Researcher: The target is bacterial phosphinothricin acetyltransferase: MTIRTATPADAEAITAIYAPIVEHTSISFELEVPTVEQMRERIAKTLQELPWLVSEDVQGRVNGYVYASKHRERAAYLWSVDTTAYIREDARGQGIGKRLYSELKHALVGLGYCQAFAGIALPNQASAALHESAGFEALGVYRKVGFKHGQWHDVGWWQCSLQSPAHPAAPQKFDALAWRAEALQA

The starting minibinder is: MKLTPDQEMALWLLEERVRDLGNAIRAAARSDDDDADEDREEIEKLSEQVIERARRVVEEFARPR

In silico complex, binder last:
Amino acid sequence: MTIRTATPADAEAITAIYAPIVEHTSISFELEVPTVEQMRERIAKTLQELPWLVSEDVQGRVNGYVYASKHRERAAYLWSVDTTAYIREDARGQGIGKRLYSELKHALVGLGYCQAFAGIALPNQASAALHESAGFEALGVYRKVGFKHGQWHDVGWWQCSLQSPAHPAAPQKFDALAWRAEALQA
Amino acid sequence: MKLTPDQEMALWLLEERVRDLGNAIRAAARSDDDDADEDREEIEKLSEQVIERARRVVEEFARPR
């Protein structure tokens, strides 16, 4: 298993992971599957400032991804991100999500981010367990906050405190060309 | 003849940031005067980032193979 920064070529594999989640579940509240080109644009936009990481199996096939996005637009939220992870169905239960989150959190700490948040459409015990194993703690539930496939859905929120400096410097931008996954030495 | 993976990545990030700048300019042209200072700041930020991305492209083309 190899973890690296997403590239333009990964948009097809990432869309293939995401499309069945959009079409067949309420795990994502997106109603229409993005095109591969739309996904490529999303990846590029994220990588201008924030990490988008993929995992590859031993054959070099992308089997999971994780990325960060701004938590909120107002300036006081500058140090807070939302995080999103998806694992290809046939690759779940193998620790890939925990490893992706370990690398994402390490990258975010190095950039100066302080808090990470994940919203999980409920019920989803597997996702809740993944986030808790990755160091997130449950905060609460937004009730009936989204409507998809003829049903109202709750969203649970989880938070991971990355670091707590008394006087945070502004976060640095993610350098997609230079970043490398850390060996699990720490 | 072909771009290296790093050259492809650098070019891709430049092209997408240029698109972002163009979109921000068009959005500012459609918005209310009440947003003018925020629109100006966003356009200035994106313009600086485009310049940064272009410099990174030059760096990746200067690297020995």

All structures and outcomes here are computed rather than measured.

Say we engineer Asp6Leu into the binder's first helix. Gain, loss, or no real change in binding?

Modeller: No real change is predicted, so the starting design remains the current lead. Asp6 only grazes target Leu177, while leucine packs against it. Binder Met9 meanwhile trades target Thr7 for Ala176.

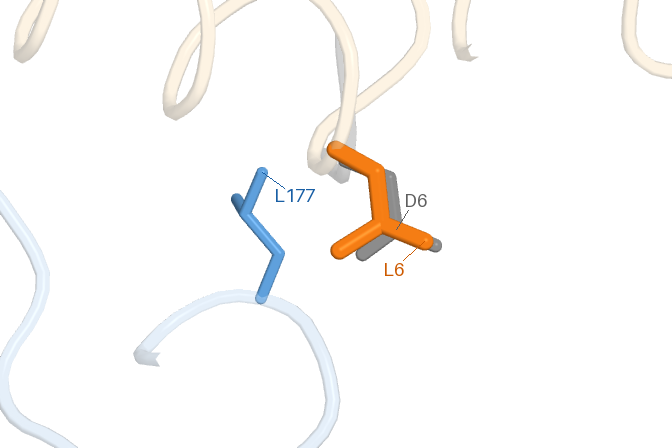
Asp6Leu beside target Leu177, with the old side chain gray, the new one orange and the target blue. Each close-up shows one of several predicted models, with close polar atoms joined by dashes; the description keeps to bonds found in a majority of the models.

Researcher: Is it true that Glu16Asp, in the same helix, would leave binding unaffected?

Modeller: No, predicted binding drops sharply. Glu16 rests against target Glu41 and Ala44, despite the like charges of Glu37 and Glu41. The variant cannot be placed reliably, perhaps because aspartate keeps the charge without the reach.

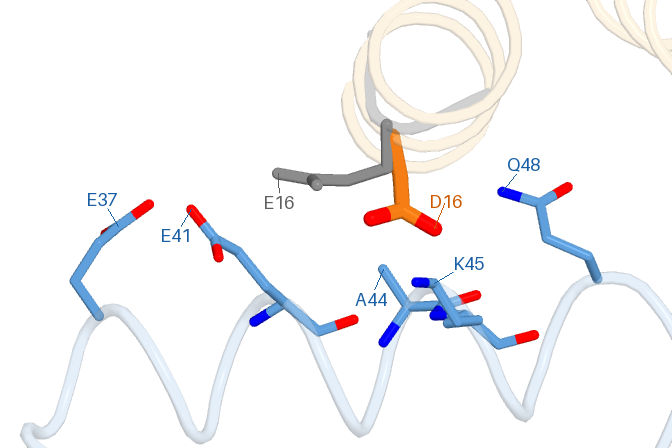
Glu16Asp overlaid on the starting pose, near target Glu37, Glu41 and Ala44.

Researcher: Does Arg19Tyr, a turn further along, favour binding or disfavour it?

Modeller: It strongly disfavours it in the predictions. Arg19 lies against target Glu41 and forms a salt bridge with it. Neutral tyrosine cannot replace that pairing, which may be why no dependable complex emerges.

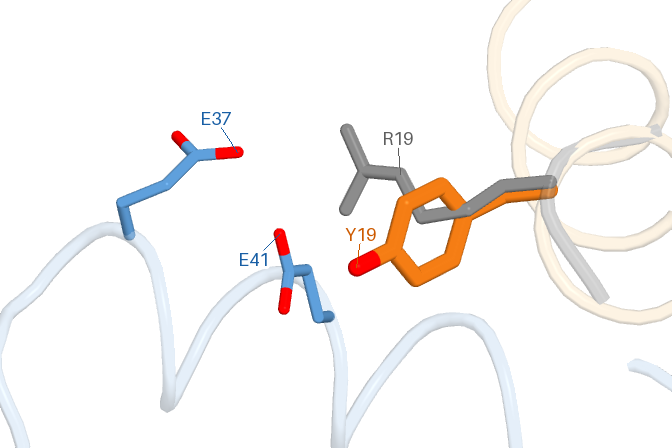
Arg19Tyr overlaid on the starting pose, near target Glu37 and Glu41.

Researcher: Would Glu16Leu hurt the binder's grip?

Modeller: Yes, it is expected to weaken binding, and the docking becomes uncertain. Leucine removes a negative charge near target Glu37 and Glu41, but its branched, nonpolar side chain may suit this polar patch poorly.

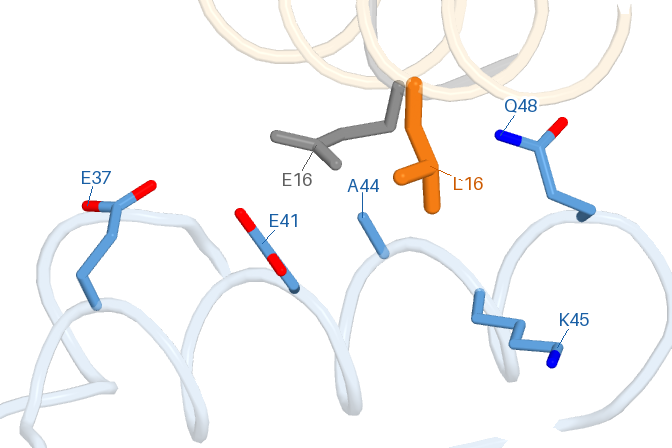
Glu16Leu with target Glu37, Glu41 and Ala44.

Researcher: Does Glu16Arg compromise binding relative to the current lead?

Modeller: Yes, predicted binding suffers badly. Arginine could in principle pair with the target glutamates beside Glu16, yet no convincing arrangement appears. Charge alone seems a poor guide here.

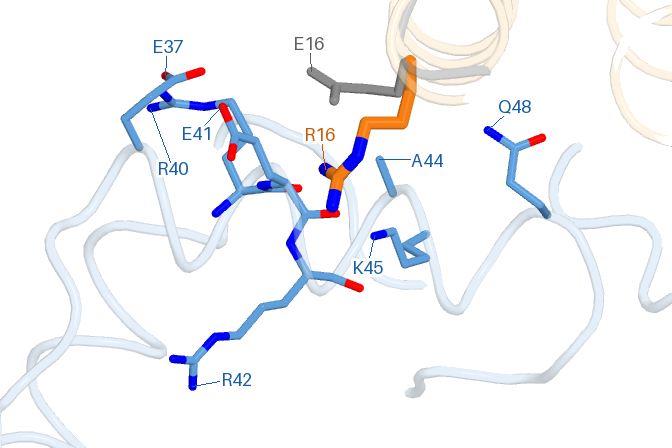
Glu16Arg overlaid on the starting pose, near target Glu37, Glu41 and Lys45.

Researcher: What is the impact of Met9Trp, in the first helix, on binding strength?

Modeller: Computed binding strength decreases greatly. Flexible Met9 fits against target Thr7 and Leu177. Tryptophan leaves the binder's placement unresolved, possibly because its rigid rings are too bulky there.

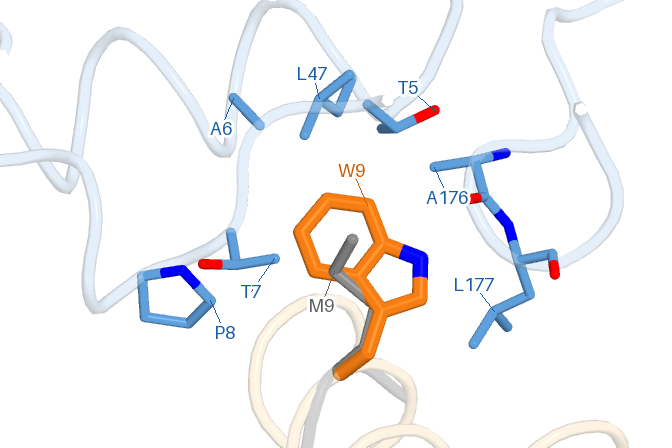
Met9Trp overlaid on the starting pose, near target Thr7, Ala176 and Leu177.

Researcher: Say we put Asp20Glu into that helix. Gain, loss, or no real change?

Modeller: A predicted gain, and this becomes the current lead. Either residue only brushes target Lys45, so the direct contact explains little. The benefit may be indirect: binder Glu16 loses its closeness to target Glu37 and Glu41, and binder Arg17 gains a hydrogen bond to target Gln48, though it also nears the target's positive Lys173.

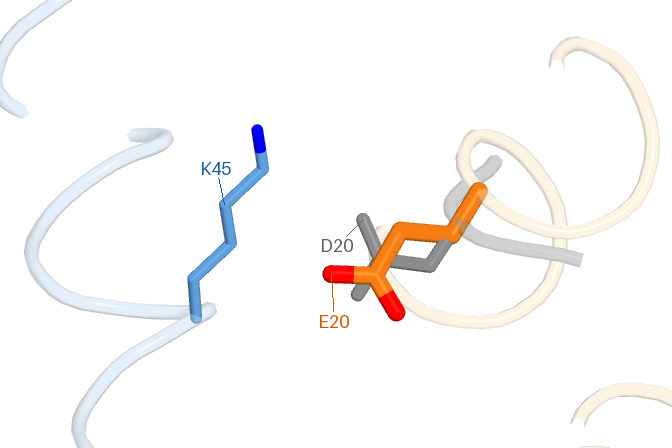
Asp20Glu beside target Lys45.

Researcher: Would Arg53Asn, in the second helix, leave binding unaffected?

Modeller: No, modelled binding falls steeply. Arg53 hydrogen-bonds to target Gln48. With the much shorter asparagine, this design has no trustworthy docking, so the cause is hard to identify.

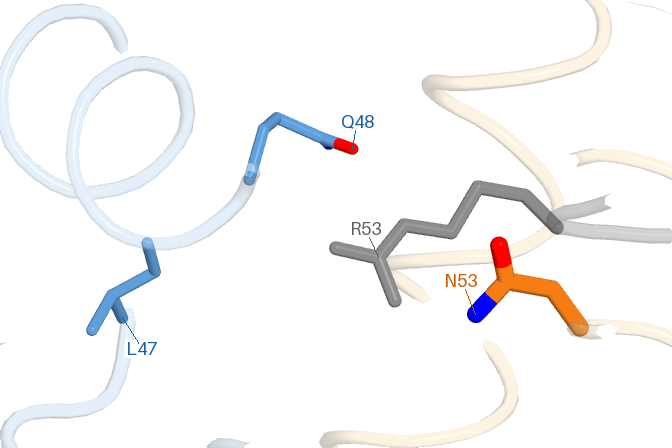
Arg53Asn with target Leu47 and Gln48.

Researcher: Does Arg56Phe, one turn on, favour binding or disfavour it?

Modeller: It is predicted to disfavour it heavily. Arg56 forms a salt bridge with target Asp175 and leans on Leu177. Phenylalanine offers nonpolar surface but no charge, which could explain why the variant finds no clear position.

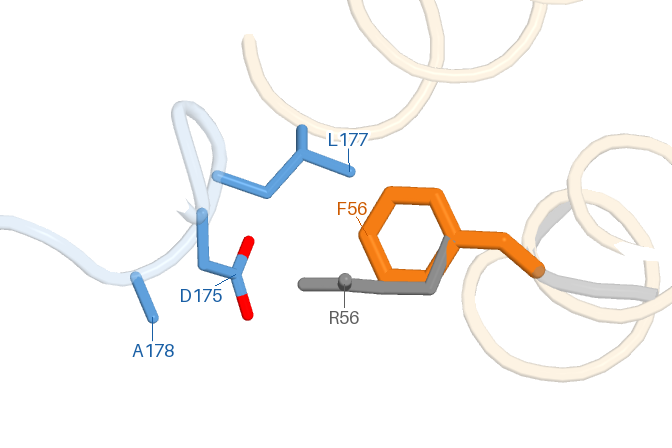
Arg56Phe overlaid on the current lead's pose, near target Asp175 and Leu177.

Researcher: Would Glu48Arg, also in the second helix, hurt the binder's grip?

Modeller: No, binding is expected to hold steady, and the lead keeps Glu48. Neither side chain makes lasting contact with the target, which probably explains why reversing the charge is tolerated.

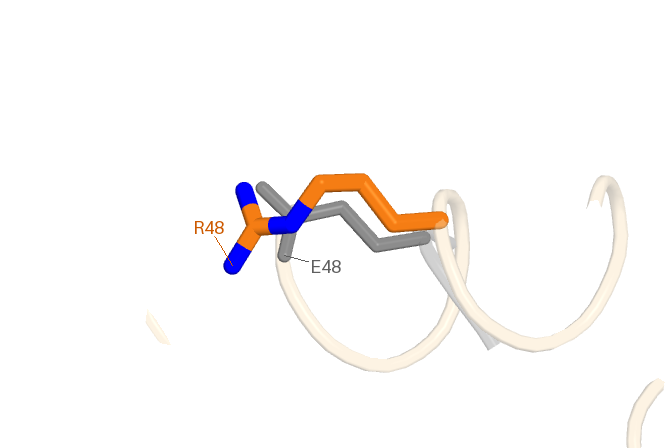
Glu48Arg, with no target residue close enough to draw.

Researcher: Does Arg17Ala, back in the first helix, compromise binding?

Modeller: No, it is a predicted improvement and joins Asp20Glu in the current lead. Arg17 packs against and hydrogen-bonds to target Gln48, which alanine hardly reaches. However, the likely repulsion from target Lys173 disappears. Binder Gln49 now packs against target Gln48, and binder Arg53 bonds to the backbone of target Leu47, although binder Met9 loses target Thr7. Removing bulk and charge may let the second helix settle better.

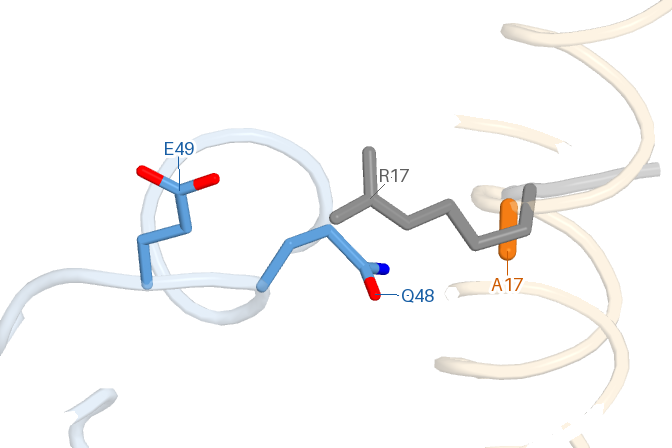
Arg17Ala with target Gln48 and Glu49.

Researcher: What does Arg56Lys do to binding strength?

Modeller: Predicted strength decreases. Lysine keeps the packing against target Leu177 but loses the salt bridge to Asp175. Arginine's longer reach and broad charged tip seem to matter as well as its positive charge.

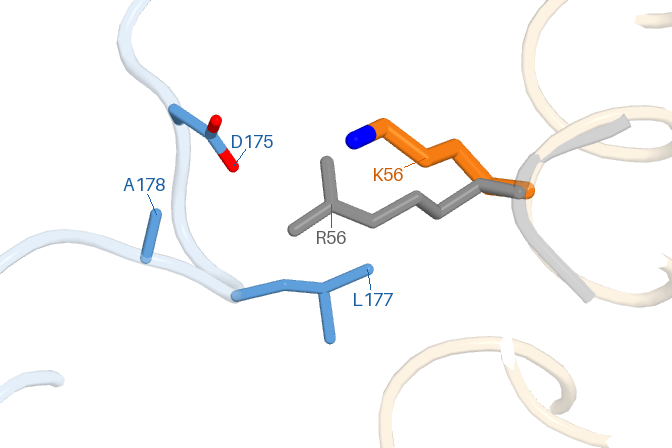
Arg56Lys with target Asp175 and Leu177.

Researcher: Say we introduce Arg53Met. Gain, loss, or no real change?

Modeller: A large predicted loss. Methionine lies against target Gln48 but gives up arginine's hydrogen bonds to that residue and the Leu47 backbone. Packing alone appears insufficient here.

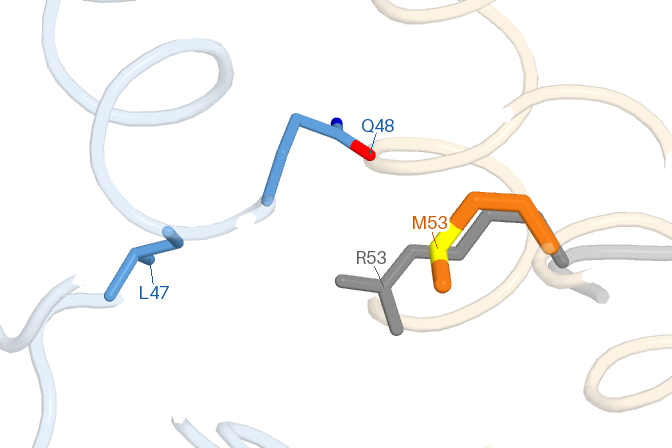
Arg53Met with target Leu47 and Gln48.

Researcher: Is it true that Ala17Tyr would leave binding unaffected?

Modeller: No, computed binding drops a long way. Ala17 just skims target Gln48, and with tyrosine the complex is no longer well defined. As alanine also outperforms arginine, the position seems to have little room for bulk.

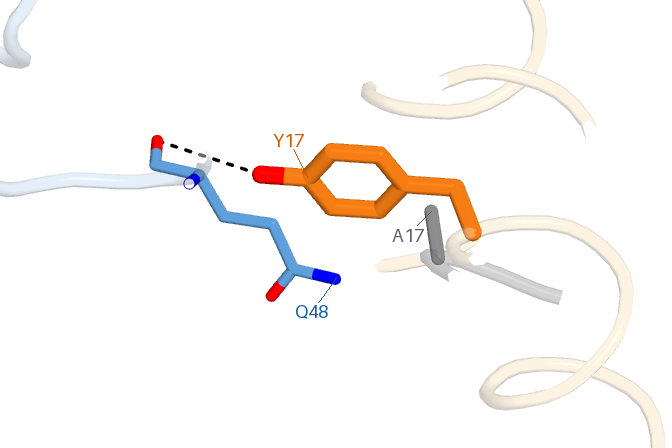
Ala17Tyr beside target Gln48.

Researcher: Does Glu16Asp favour or disfavour binding on the current lead?

Modeller: It again strongly disfavours predicted binding. Glu16 now lies along target Ala44 and Lys45, and shortening it leaves the docking in doubt. The repeat trial suggests that side-chain length matters in both backgrounds.

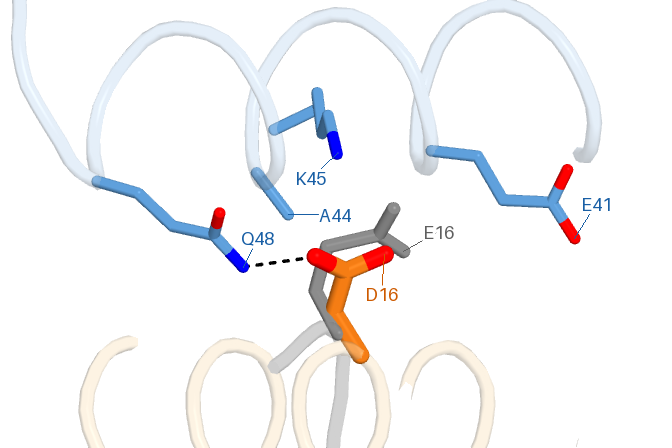
Glu16Asp with target Glu41, Ala44 and Lys45.

Researcher: Would Arg53Asn hurt this lead's grip?

Modeller: No, it improves predicted binding and is carried forward. Asparagine gives up the bond to the backbone of target Leu47 but still hydrogen-bonds to Gln48. Binder Met9 regains target Thr7, and binder Glu60 meets target Leu177. This variant differs from the earlier, much poorer Arg53Asn variant only by Arg17Ala. Perhaps the short asparagine can engage only once the bulky Arg17 is out of the way.

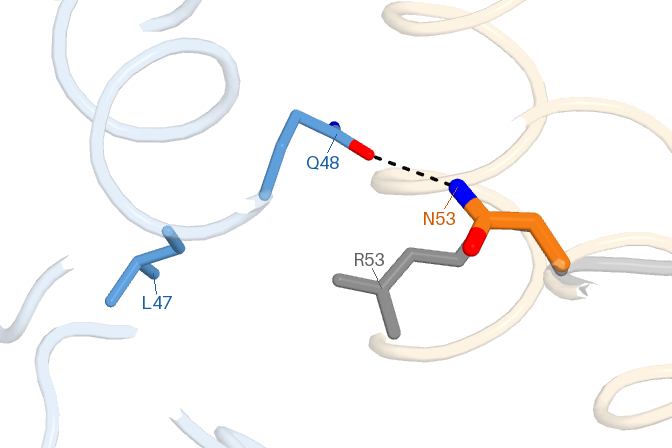
Arg53Asn beside target Leu47 and Gln48.

Researcher: Does Asn53Gln compromise binding relative to the current lead?

Modeller: Yes, severely, by the prediction. Glutamine retains the hydrogen bond to target Gln48, but binder Met9, Gln49 and Glu60 lose their contacts with target Thr7, Lys173 and Leu177, respectively. The extra methylene may preserve the local bond at the cost of shifting the wider interface.

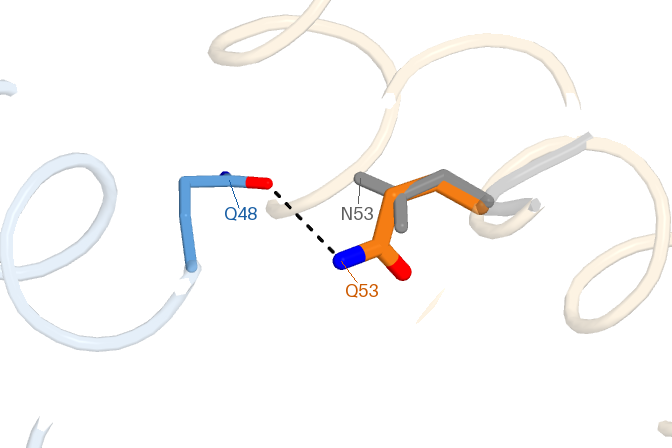
Asn53Gln beside target Gln48.

Researcher: Which design comes out best overall?

Modeller: Arg17Ala+Asp20Glu+Arg53Asn, which is predicted to bind far better than the start, with a confidently modelled interface. Its sequence is: MKLTPDQEMALWLLEEAVRELGNAIRAAARSDDDDADEDREEIEKLSEQVIENARRVVEEFARPR

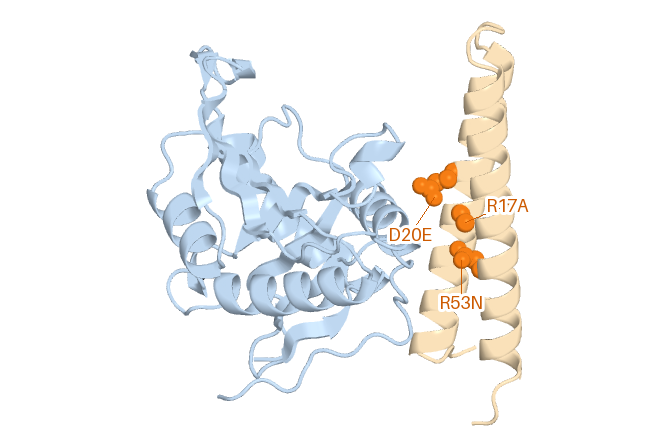
The final complex, with the target pale blue, the binder pale orange and the side chains of Arg17Ala+Asp20Glu+Arg53Asn as orange spheres.

Researcher: What does this target want from a binder?

Modeller: The predictions favour nonpolar packing from the first helix, bordered by well-fitted polar contacts. Binder Met9 meets target Thr7, Ala176 and Leu177. Binder Trp12 covers target Thr7, Pro8, Arg40, Ile43, Ala44 and Leu47, and binder Leu13 also rests on Ala44, though no trial varies Trp12 or Leu13. Further along, they favour Glu16 against target Glu41, Ala44 and Lys45, Arg19 paired with target Glu41, and Glu20 beside target Lys45.

On the second helix, they favour Arg56 spanning target Asp175 and Leu177, and a hydrogen bond from position 53 to target Gln48, best supplied by asparagine when position 17 is alanine. Binder Gln49 and Glu52 also engage target Lys173, and binder Lys45 pairs with target Glu49, though their contributions are untested.

The predictions argue against large rings at binder positions 9 and 17, aromatic replacements for Arg19 or Arg56, lysine at 56, methionine or glutamine at 53, and aspartate, leucine or arginine at 16. They favour matching side-chain length as carefully as charge, and judging each mutation together with its neighbours.